Binder design against pseudaminic acid cytidylyltransferase

The target was pseudaminic acid cytidylyltransferase from Micrococcales.

Target sequence: MGNRVVLIPARGGSTRVPRKNVREFLGRPAISRVIDTVVASGVVDEVVVSTDDAEIADTARAAGANVPFVRPAELADAYTGARPVIQHAIAELGLDADVRLGVCYATAVMVKPRDVVEAERLLEPATVDFVMTVAEFPAPIERALRVRPDGLVEVDDASYLSVRSQDLVPAYHDLGQMYWGTVRAWRTDTPVATARTRAYVMESWRAVDIDTPEDWVRAERLFRADVDG

Starting binder: NEEELLEYFKEELEEFQERYQEFKEDEDGDEDELQELFKQLQFTMEQFRIKFPGSDDDDVKELLKDFYKLYDDIFFILKE

Folding the sequences together gives this model.
Amino acid sequence: MGNRVVLIPARGGSTRVPRKNVREFLGRPAISRVIDTVVASGVVDEVVVSTDDAEIADTARAAGANVPFVRPAELADAYTGARPVIQHAIAELGLDADVRLGVCYATAVMVKPRDVVEAERLLEPATVDFVMTVAEFPAPIERALRVRPDGLVEVDDASYLSVRSQDLVPAYHDLGQMYWGTVRAWRTDTPVATARTRAYVMESWRAVDIDTPEDWVRAERLFRADVDG
Amino acid sequence: NEEELLEYFKEELEEFQERYQEFKEDEDGDEDELQELFKQLQFTMEQFRIKFPGSDDDDVKELLKDFYKLYDDIFFILKE
């Protein structure tokens, strides 16, 4: 196994977008597009898919990824977190502690080859444990609103309504697209955001979560606009 | 005061952890319910960050770590 590995976790059992990891995204399986992106970056020695599902495995192999193990059923249920899945892959692959391990979701269709390269470059193991993709919130979080079940608006802290937006520090959120870390760091249980983690900032319009069928349609429109524009 | 506010967020985290555990134990668990829990968790975590910006206090840092442990688990389940 080379010095730079990307892991793509993709279980078969998603229910909100049925079969989302192999569902066609503008005519090609979403996972196939992500594998192509990671391969096209030119900096990744091995692309590995962790899955419990034979169709996902076949799709991944056809796109050029390795599927050298089957994810155990107990790690593919609806309530197993990322770290056990990542650590299982590290053990199955026998990865050395200094290996740079990227983790990229099968639905991260808005990630481009340049993002893979630039995010990996930010991982400086002497001082940085992880790199995570983030996007800036489009509005100050201090002035966020809640909408009650009866439809009435609530402001959490009205004192911020009089503060100019330019006087508030920009806030960022986890984009959930891609991460880089050393295998040494992934072996800990430290959450990425609370470790020595550097941000790779992506454009806010690429902050498209694909959690519902409506999200899927929106993501396809954004992808088409990006490619055509 | 700061200690009272920190205890408030500790209690909120405990409630989120209990709701998540109930989801995991419910054979009929609905991912839409998990998504709603996640949205509420995200909102609470952003309020925590606003109230404790860049704190060096060990109790604050440990609570933030515990919030992110829960966040990361749920986020992965929903994204994968």
């Amino acid at each position: 196994m080379g010095n730079r590995v990307v892991l793509i976790p993709a279980r078969g059992g998603s229910t909100r977008v049925p079969r989302k990891n192999v569902r066609e995204f503008l005519g090609r399986p979403a996972i196939s597009r992500v594998i192509d992106t990671v391969v096209a970056s030119g900096v990744v020695d091995e692309v590995v898919v962790s899955t419990d599902d034979a169709e996902i495995a076949d799709t991944a192999r056809a796109a050029g990824a390795n599927v050298p193990f089957v994810r155990p059923a107990e790690l593919a249920d609806a309530y197993t977190g990322a770290r056990p899945v990542i650590q299982h892959a590290i053990a199955e692959l026998g990865l050395d502690a200094d290996v740079r391990l990227g983790v990229c979701y099968a639905t991260a269709v808005m990630v481009k080859p340049r993002d893979v390269v630039e995010a990996e470059r930010l991982l400086e193991p002497a001082t940085v444990d992880f790199v995570m993709t983030v996007a800036e919130f489009p509005a100050p979080i201090e002035r966020a609103l809640r909408v009650r079940p009866d439809g009435l608006v609530e402001v959490d802290d009205a004192s911020y309504l009089s503060v100019r937006s330019q006087d508030l520090v920009p806030a960022y959120h986890d984009l959930g697209q891609m991460y880089w870390g050393t295998v040494r760091a992934w072996r800990t249980d430290t959450p990425v955001a609370t470790a020595r983690t550097r941000a790779y900032v992506m454009e806010s319009w690429r902050a498209v979560d694909i959690d519902t069928p409506e999200d899927w349609v929106r993501a396809e429109r954004l992808f088409r606009a990006d490619v055509d524009g | 005061n700061e200690e009272e506010l920190l205890e408030y967020f500790k209690e909120e985290l405990e409630e989120f952890q209990e709701r998540y555990q109930e989801f995991k134990e419910d054979e009929d668990g609905d991912e839409d319910e998990l998504q709603e829990l996640f949205k509420q968790l995200q909102f609470t975590m952003e309020q925590f960050r606003i109230k404790f910006p860049g704190s060096d206090d060990d109790d604050v840092k440990e609570l933030l770590k515990d919030f992110y442990k829960l966040y990361d688990d749920i986020f992965f389940i929903l994204k994968e």

All structures and outcomes described here came from prediction, not from measurement.

Design 1 made p.Asp72Trp and p.Ile77Thr in the binder's third helix. Asp72 had sat near the target's like-charged Asp174, and Ile77 against target Ala78, Tyr79 and Thr80. The pair was predicted to be strongly deleterious. Trp72 reached a patch including target Ile86 and Trp186, but Thr77 only grazed the surface, so lost hydrophobic packing may have outweighed that gain.

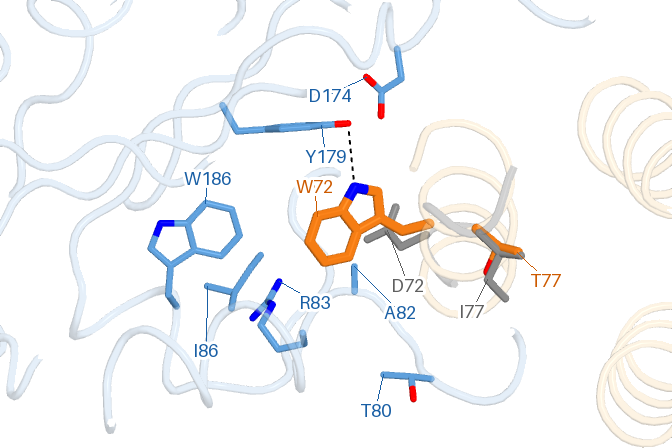
Edits p.Asp72Trp and p.Ile77Thr, with old side chains gray, new ones orange, and target residues including Thr80, Asp174 and Trp186 blue. Dashes in these pictures mark polar contacts in a single prediction; some don't hold up in repeat predictions, and the text doesn't count them.

Design 2 returned to the starting binder with p.Glu27Gly in a loop and p.Gln47Arg in helix 2. Glu27 had lacked a steady partner, while Gln47 rested on target Asp156. This design outperformed the start in silico and became the baseline. Arg47 added a salt bridge to Asp156, a plausible source of the gain, although Gly27, which brushed target Tyr79, may have contributed.

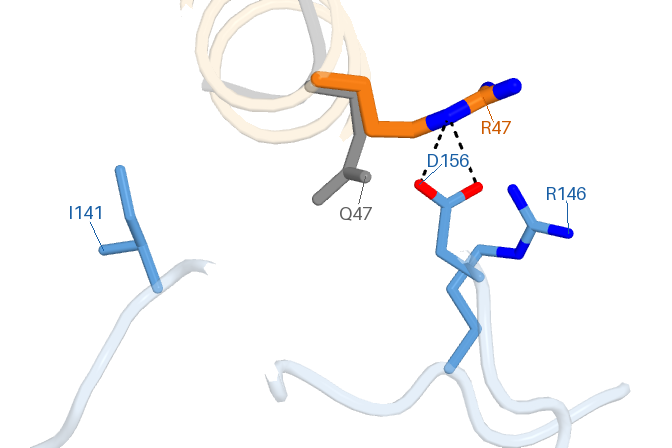
Edit p.Gln47Arg with target Ile141, Arg146 and Asp156.

Design 3 combined p.Gln35Tyr, p.Phe75Met and p.Glu80Arg. Gln35 had hydrogen-bonded to target Arg16, and Phe75 lay against target Asp174 and Gly176. Glu80, the binder's last residue, had paired with target Arg71 and hydrogen-bonded to the target backbone at Ala10 and Arg11. The edits were predicted to diminish binding. Tyr35 and Met75 kept the old neighbors, but Arg80 gave up those bonds and approached Arg11, suggesting charge repulsion.

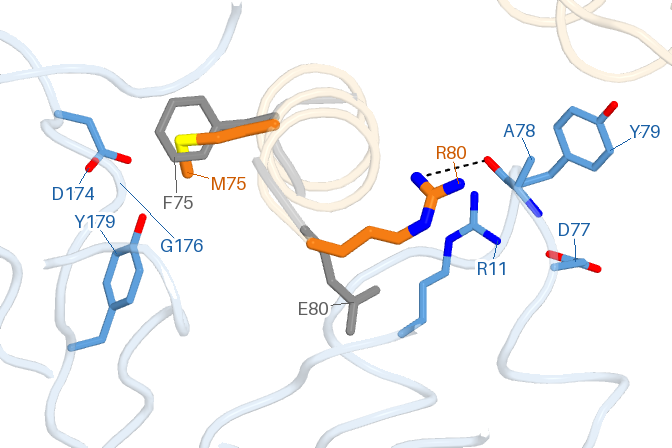
Edits p.Glu80Arg and p.Phe75Met with target Arg11, Ala78 and Asp174.

Design 4 carried p.Tyr20Ile, p.Phe76Tyr and p.Glu80Tyr. Tyr20 in helix 1 had bonded to the backbone of target Tyr79, and Glu80 to target Arg71. Phe76 in helix 3 had filled a pocket of target Pro9, Gly81, Ala82, Val85 and Tyr105. In silico, the design underperformed by a wide margin. Ile20 lost contact, Tyr76 left Pro9 and hydrogen-bonded to Arg71, and Tyr80 could form no salt bridge. Any of these could have been costly.

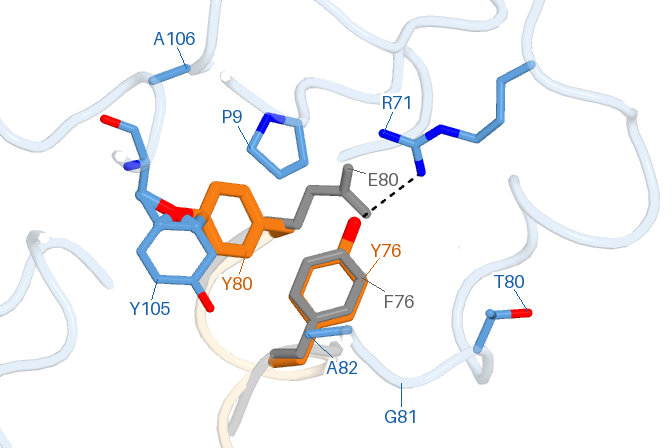
Edits p.Glu80Tyr and p.Phe76Tyr with target Pro9, Arg71 and Tyr105.

Design 5 paired p.Tyr68Phe with p.Glu80Ser. Tyr68 in helix 3 had covered target Pro191, Ala193 and Thr194, while Glu80 engaged target Ala10, Arg11 and Arg71. The result was predicted to be deleterious. Phe68 preserved the packing, whereas Ser80 retained only a backbone hydrogen bond to target Asn21, pointing to the missing acidic side chain as the likelier cause.

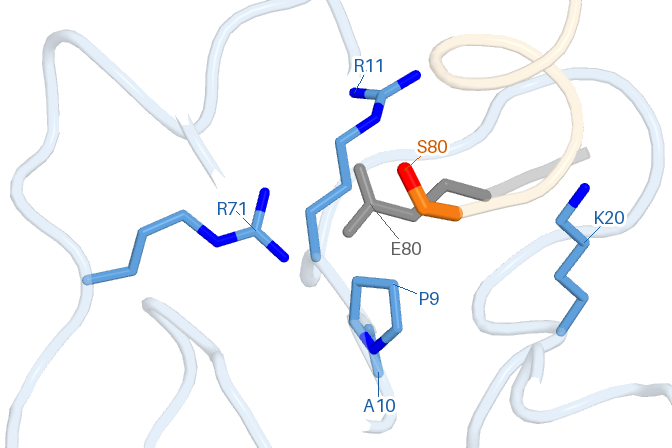
Edit p.Glu80Ser with target Ala10, Arg11 and Arg71.

Design 6 introduced p.Glu31Pro, p.Phe43Glu and p.Phe76Ile. In helix 2, Glu31 had engaged target Arg11, Thr15 and Arg16, and Phe43 had leaned on target Ala144 and Arg146. Phe76 occupied its pocket. Together the edits were predicted to diminish binding sharply. Pro31 touched only Thr15, Glu43 had no lasting contact, and Ile76 no longer reached target Pro9 or Val85. Losses at all these sites probably added up.

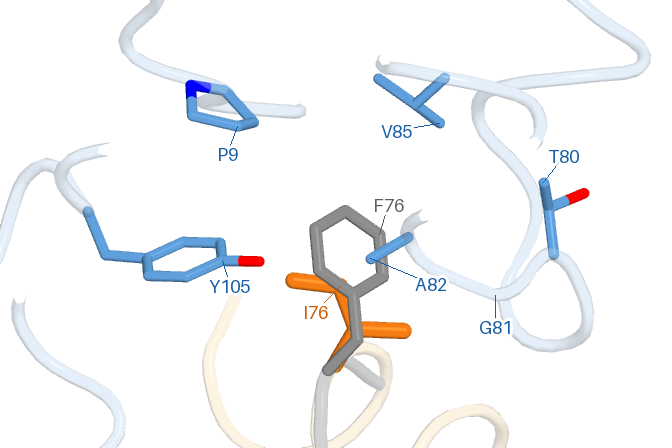
Edit p.Phe76Ile with target Pro9, Val85 and Tyr105.

Design 7 made p.Glu46Asp in helix 2 and p.Asp73Gln in helix 3. Glu46 had lain against target Phe137 and Ile141, and Asp73 against target Gly81. The pair was predicted to be neutral and was not kept. Both replacements merely skimmed the same partners, suggesting that these contacts mattered little, though a new bond from binder Arg49 to the backbone of target Tyr172 may have compensated.

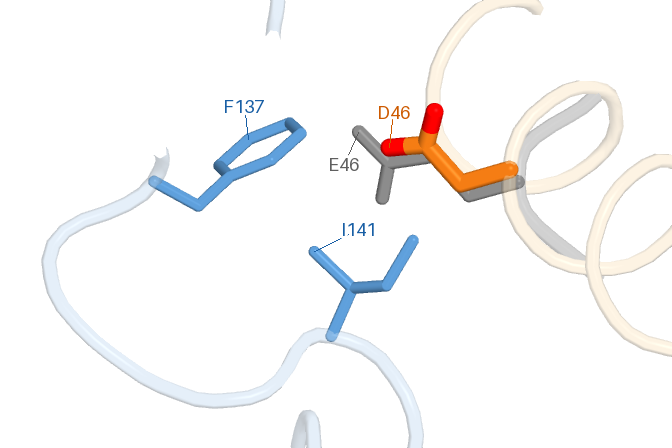
Edit p.Glu46Asp with target Phe137 and Ile141.

Design 8 brought together p.Phe43Tyr, p.Leu64Gly and p.Asp72Ser. Phe43 had contacted target Ala144 and Arg146, Leu64 had grazed target Thr194, and Asp72 lay near target Asp174. It greatly underperformed the baseline in silico. Tyr43 lost its packing, Gly64 made no steady contact, and Ser72 only brushed target Pro191. The displaced ring may have been responsible, as may glycine's tendency to destabilize a helix.

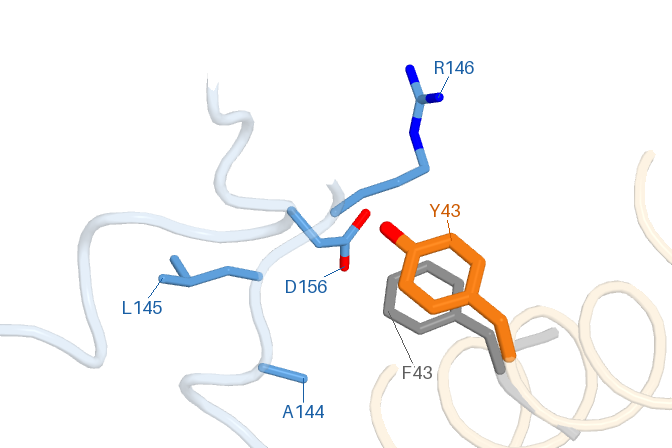
Edit p.Phe43Tyr with target Ala144, Arg146 and Asp156.

Design 9 comprised p.Phe23Tyr, p.Phe75Gln and p.Glu80Asp. Phe23 in helix 1 had rested on target Tyr79, Phe75 on target Asp174 and Gly176, and Glu80 had bonded to target Ala10, Arg11 and Arg71. The combination was predicted to boost binding and became the baseline. Tyr23 added a hydrogen bond to the backbone of target Ala78, and Gln75 bonded to target Asp174 and Tyr179. The shorter Asp80 kept glutamate's bonds, while its backbone and that of binder Ile77 gained bonds to Arg11. Binder Tyr71 also bonded to Asp174. Better pairing of polar groups probably helped, but no edit was isolated.

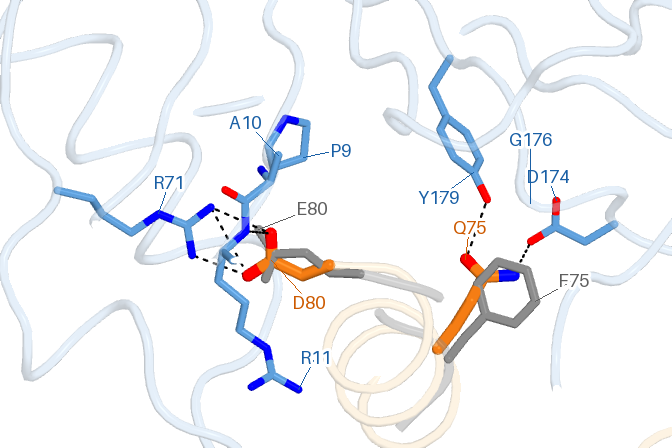
Edits p.Glu80Asp and p.Phe75Gln with target Arg11, Arg71, Asp174 and Tyr179.

Design 10 applied p.Asp32Gln, p.Phe76Tyr and p.Ile77Val. Asp32 had formed a salt bridge with target Arg16, Phe76 sat in its pocket, and Ile77 spanned target Ala78 to Thr80. These edits were predicted to be highly deleterious. Gln32 lost the bridge, and Val77 lost Thr80 and the backbone bond to target Arg11. Tyr76 stayed in the largely nonpolar pocket, where its hydroxyl may have added to the cost.

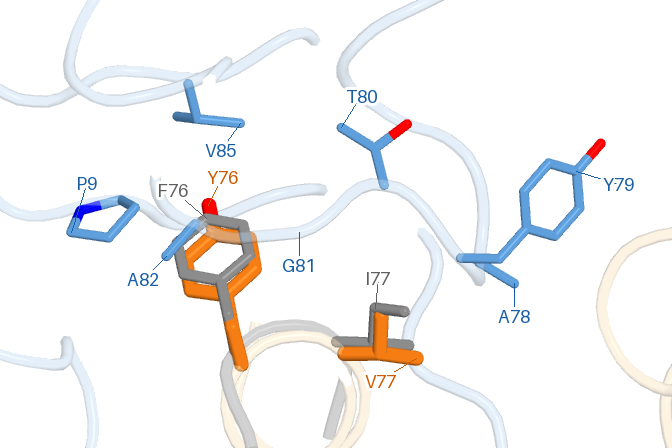
Edits p.Phe76Tyr and p.Ile77Val with target Pro9, Tyr79, Thr80 and Val85.

Design 11 joined p.Glu46Arg to p.Lys69Gly. Glu46 had touched target Phe137, and Lys69 in helix 3 had just reached target Pro191. It matched the baseline in silico and was set aside. Both positions kept those contacts despite the charge reversal at 46, implying that charge mattered little there.

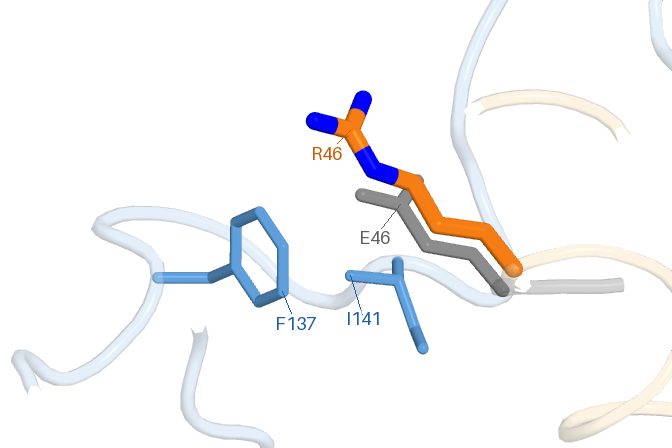
Edit p.Glu46Arg with target Phe137 and Ile141.

Design 12 contained p.Tyr8Phe, p.Lys24Gln and p.Gln35Asp. Tyr8 had no stable target contact, Lys24 lay on target Tyr79, and Gln35 hydrogen-bonded to target Arg16. The predicted effect was neutral, and the baseline stood. Phe8 remained unengaged, and Gln24 bonded to the Tyr79 backbone. Asp35 formed a salt bridge with Arg16 but neared target Asp211, so attraction and repulsion may have canceled.

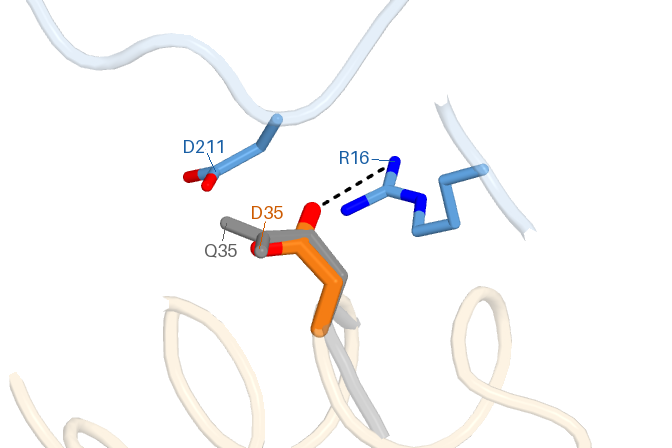
Edit p.Gln35Asp with target Arg16 and Asp211.

Design 13 made p.Arg47Glu, p.Tyr71Phe and p.Gln75Met. Arg47 had paired with target Asp156, Tyr71 and Gln75 had hydrogen-bonded to target Asp174, and Gln75 also to target Tyr179. The design underperformed in silico. Glu47 found target Arg146 but faced the like charge of Asp156, while Phe71 and Met75 met Asp174 without hydrogen bonds. Both target aspartates appeared to have lost suitable partners.

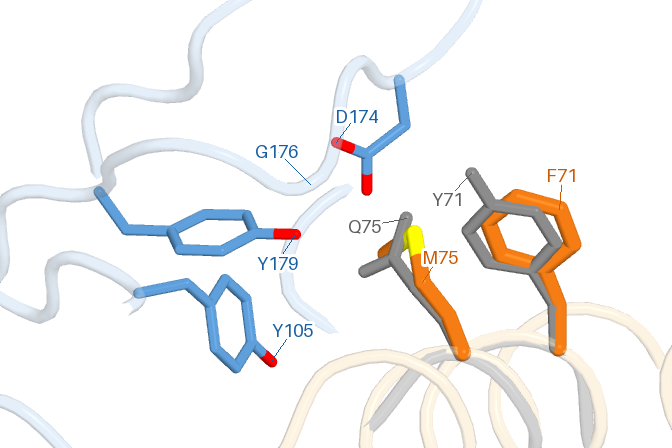
Edits p.Gln75Met and p.Tyr71Phe with target Asp174, Gly176 and Tyr179.

Design 14 combined p.Asp72Gln and p.Phe76Met. In this baseline Asp72 had bonded to the backbone of target Val192, and Phe76 still filled its pocket. Binding was predicted to diminish. Both replacements preserved those interactions, so their own contacts did not explain the result. Binder Tyr71 lost its hydrogen bond to target Asp174, and flexible methionine may have fitted less well than a rigid ring.

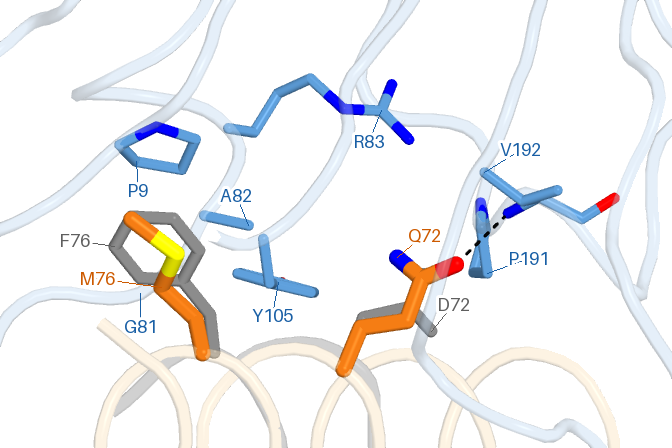
Edits p.Phe76Met and p.Asp72Gln with target Pro9, Tyr105 and Val192.

Design 15 carried p.Asp28Met and p.Asp80Ile. The backbone of loop residue Asp28 had bonded to target Tyr79, and Asp80 to target Ala10, Arg11 and Arg71. The pair was predicted to be severely deleterious. Binder residues 27 to 29 lost their bonds to Tyr79, and Ile80 traded most of its polar contacts for packing against target Pro9 and Tyr105. Hydrophobic contact apparently could not make up for these losses.

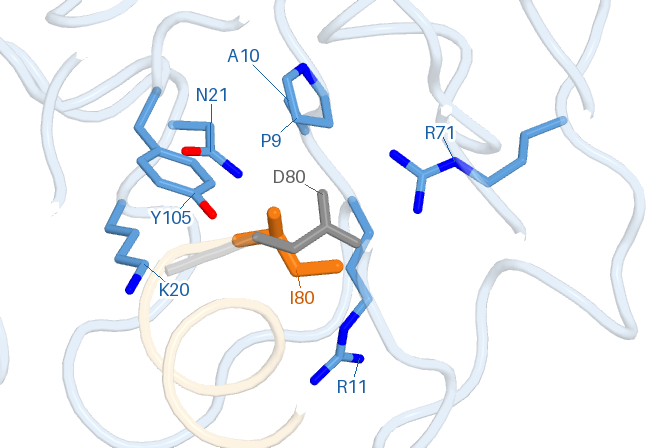
Edit p.Asp80Ile with target Pro9, Arg11, Arg71 and Tyr105.

Design 9 was the best overall, carrying p.Phe23Tyr, p.Glu27Gly, p.Gln47Arg, p.Phe75Gln and p.Glu80Asp. It far outperformed the starting binder in silico, and its interface was predicted with confidence.

Final binder: NEEELLEYFKEELEEFQERYQEYKEDGDGDEDELQELFKQLQFTMERFRIKFPGSDDDDVKELLKDFYKLYDDIQFILKD

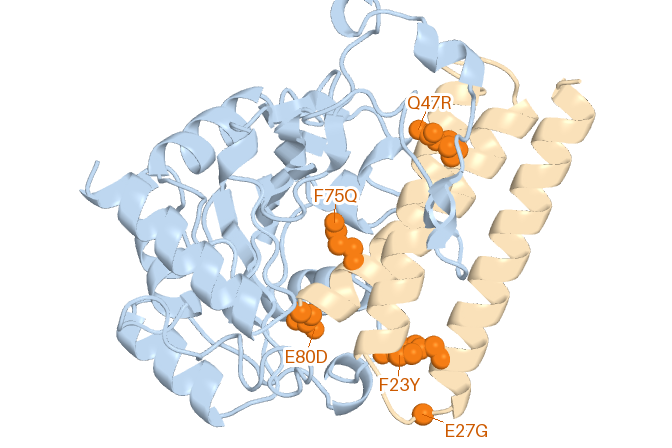
The final complex, with the target pale blue, the binder pale orange and side chains that differ from the start as orange spheres.

The predictions favored a binder anchored by the end of helix 3, although edits always came in groups and each position's role remained an inference. Binder position 80 needed an acid facing target Arg71 and the Ala10 and Arg11 backbone. Phenylalanine was preferred at binder position 76, isoleucine at 77 and aspartate at 72, with hydrogen-bonding Tyr71 and Gln75 facing target Asp174. Support appeared to come from binder Phe43 against target Arg146, binder Arg47 opposite target Asp156, binder Glu31 and Asp32 beside target Arg11 and Arg16, and binder Tyr23 and the following loop at target Tyr79.

Binder positions 8, 24, 46, 69 and 73 tolerated the replacements tried, and 35 accepted aspartate. The predictions argued against a basic or uncharged side chain at 80, against tyrosine, isoleucine or methionine at 76, and against a smaller residue at 77, a more polar one at 43 or a nonpolar one at 75.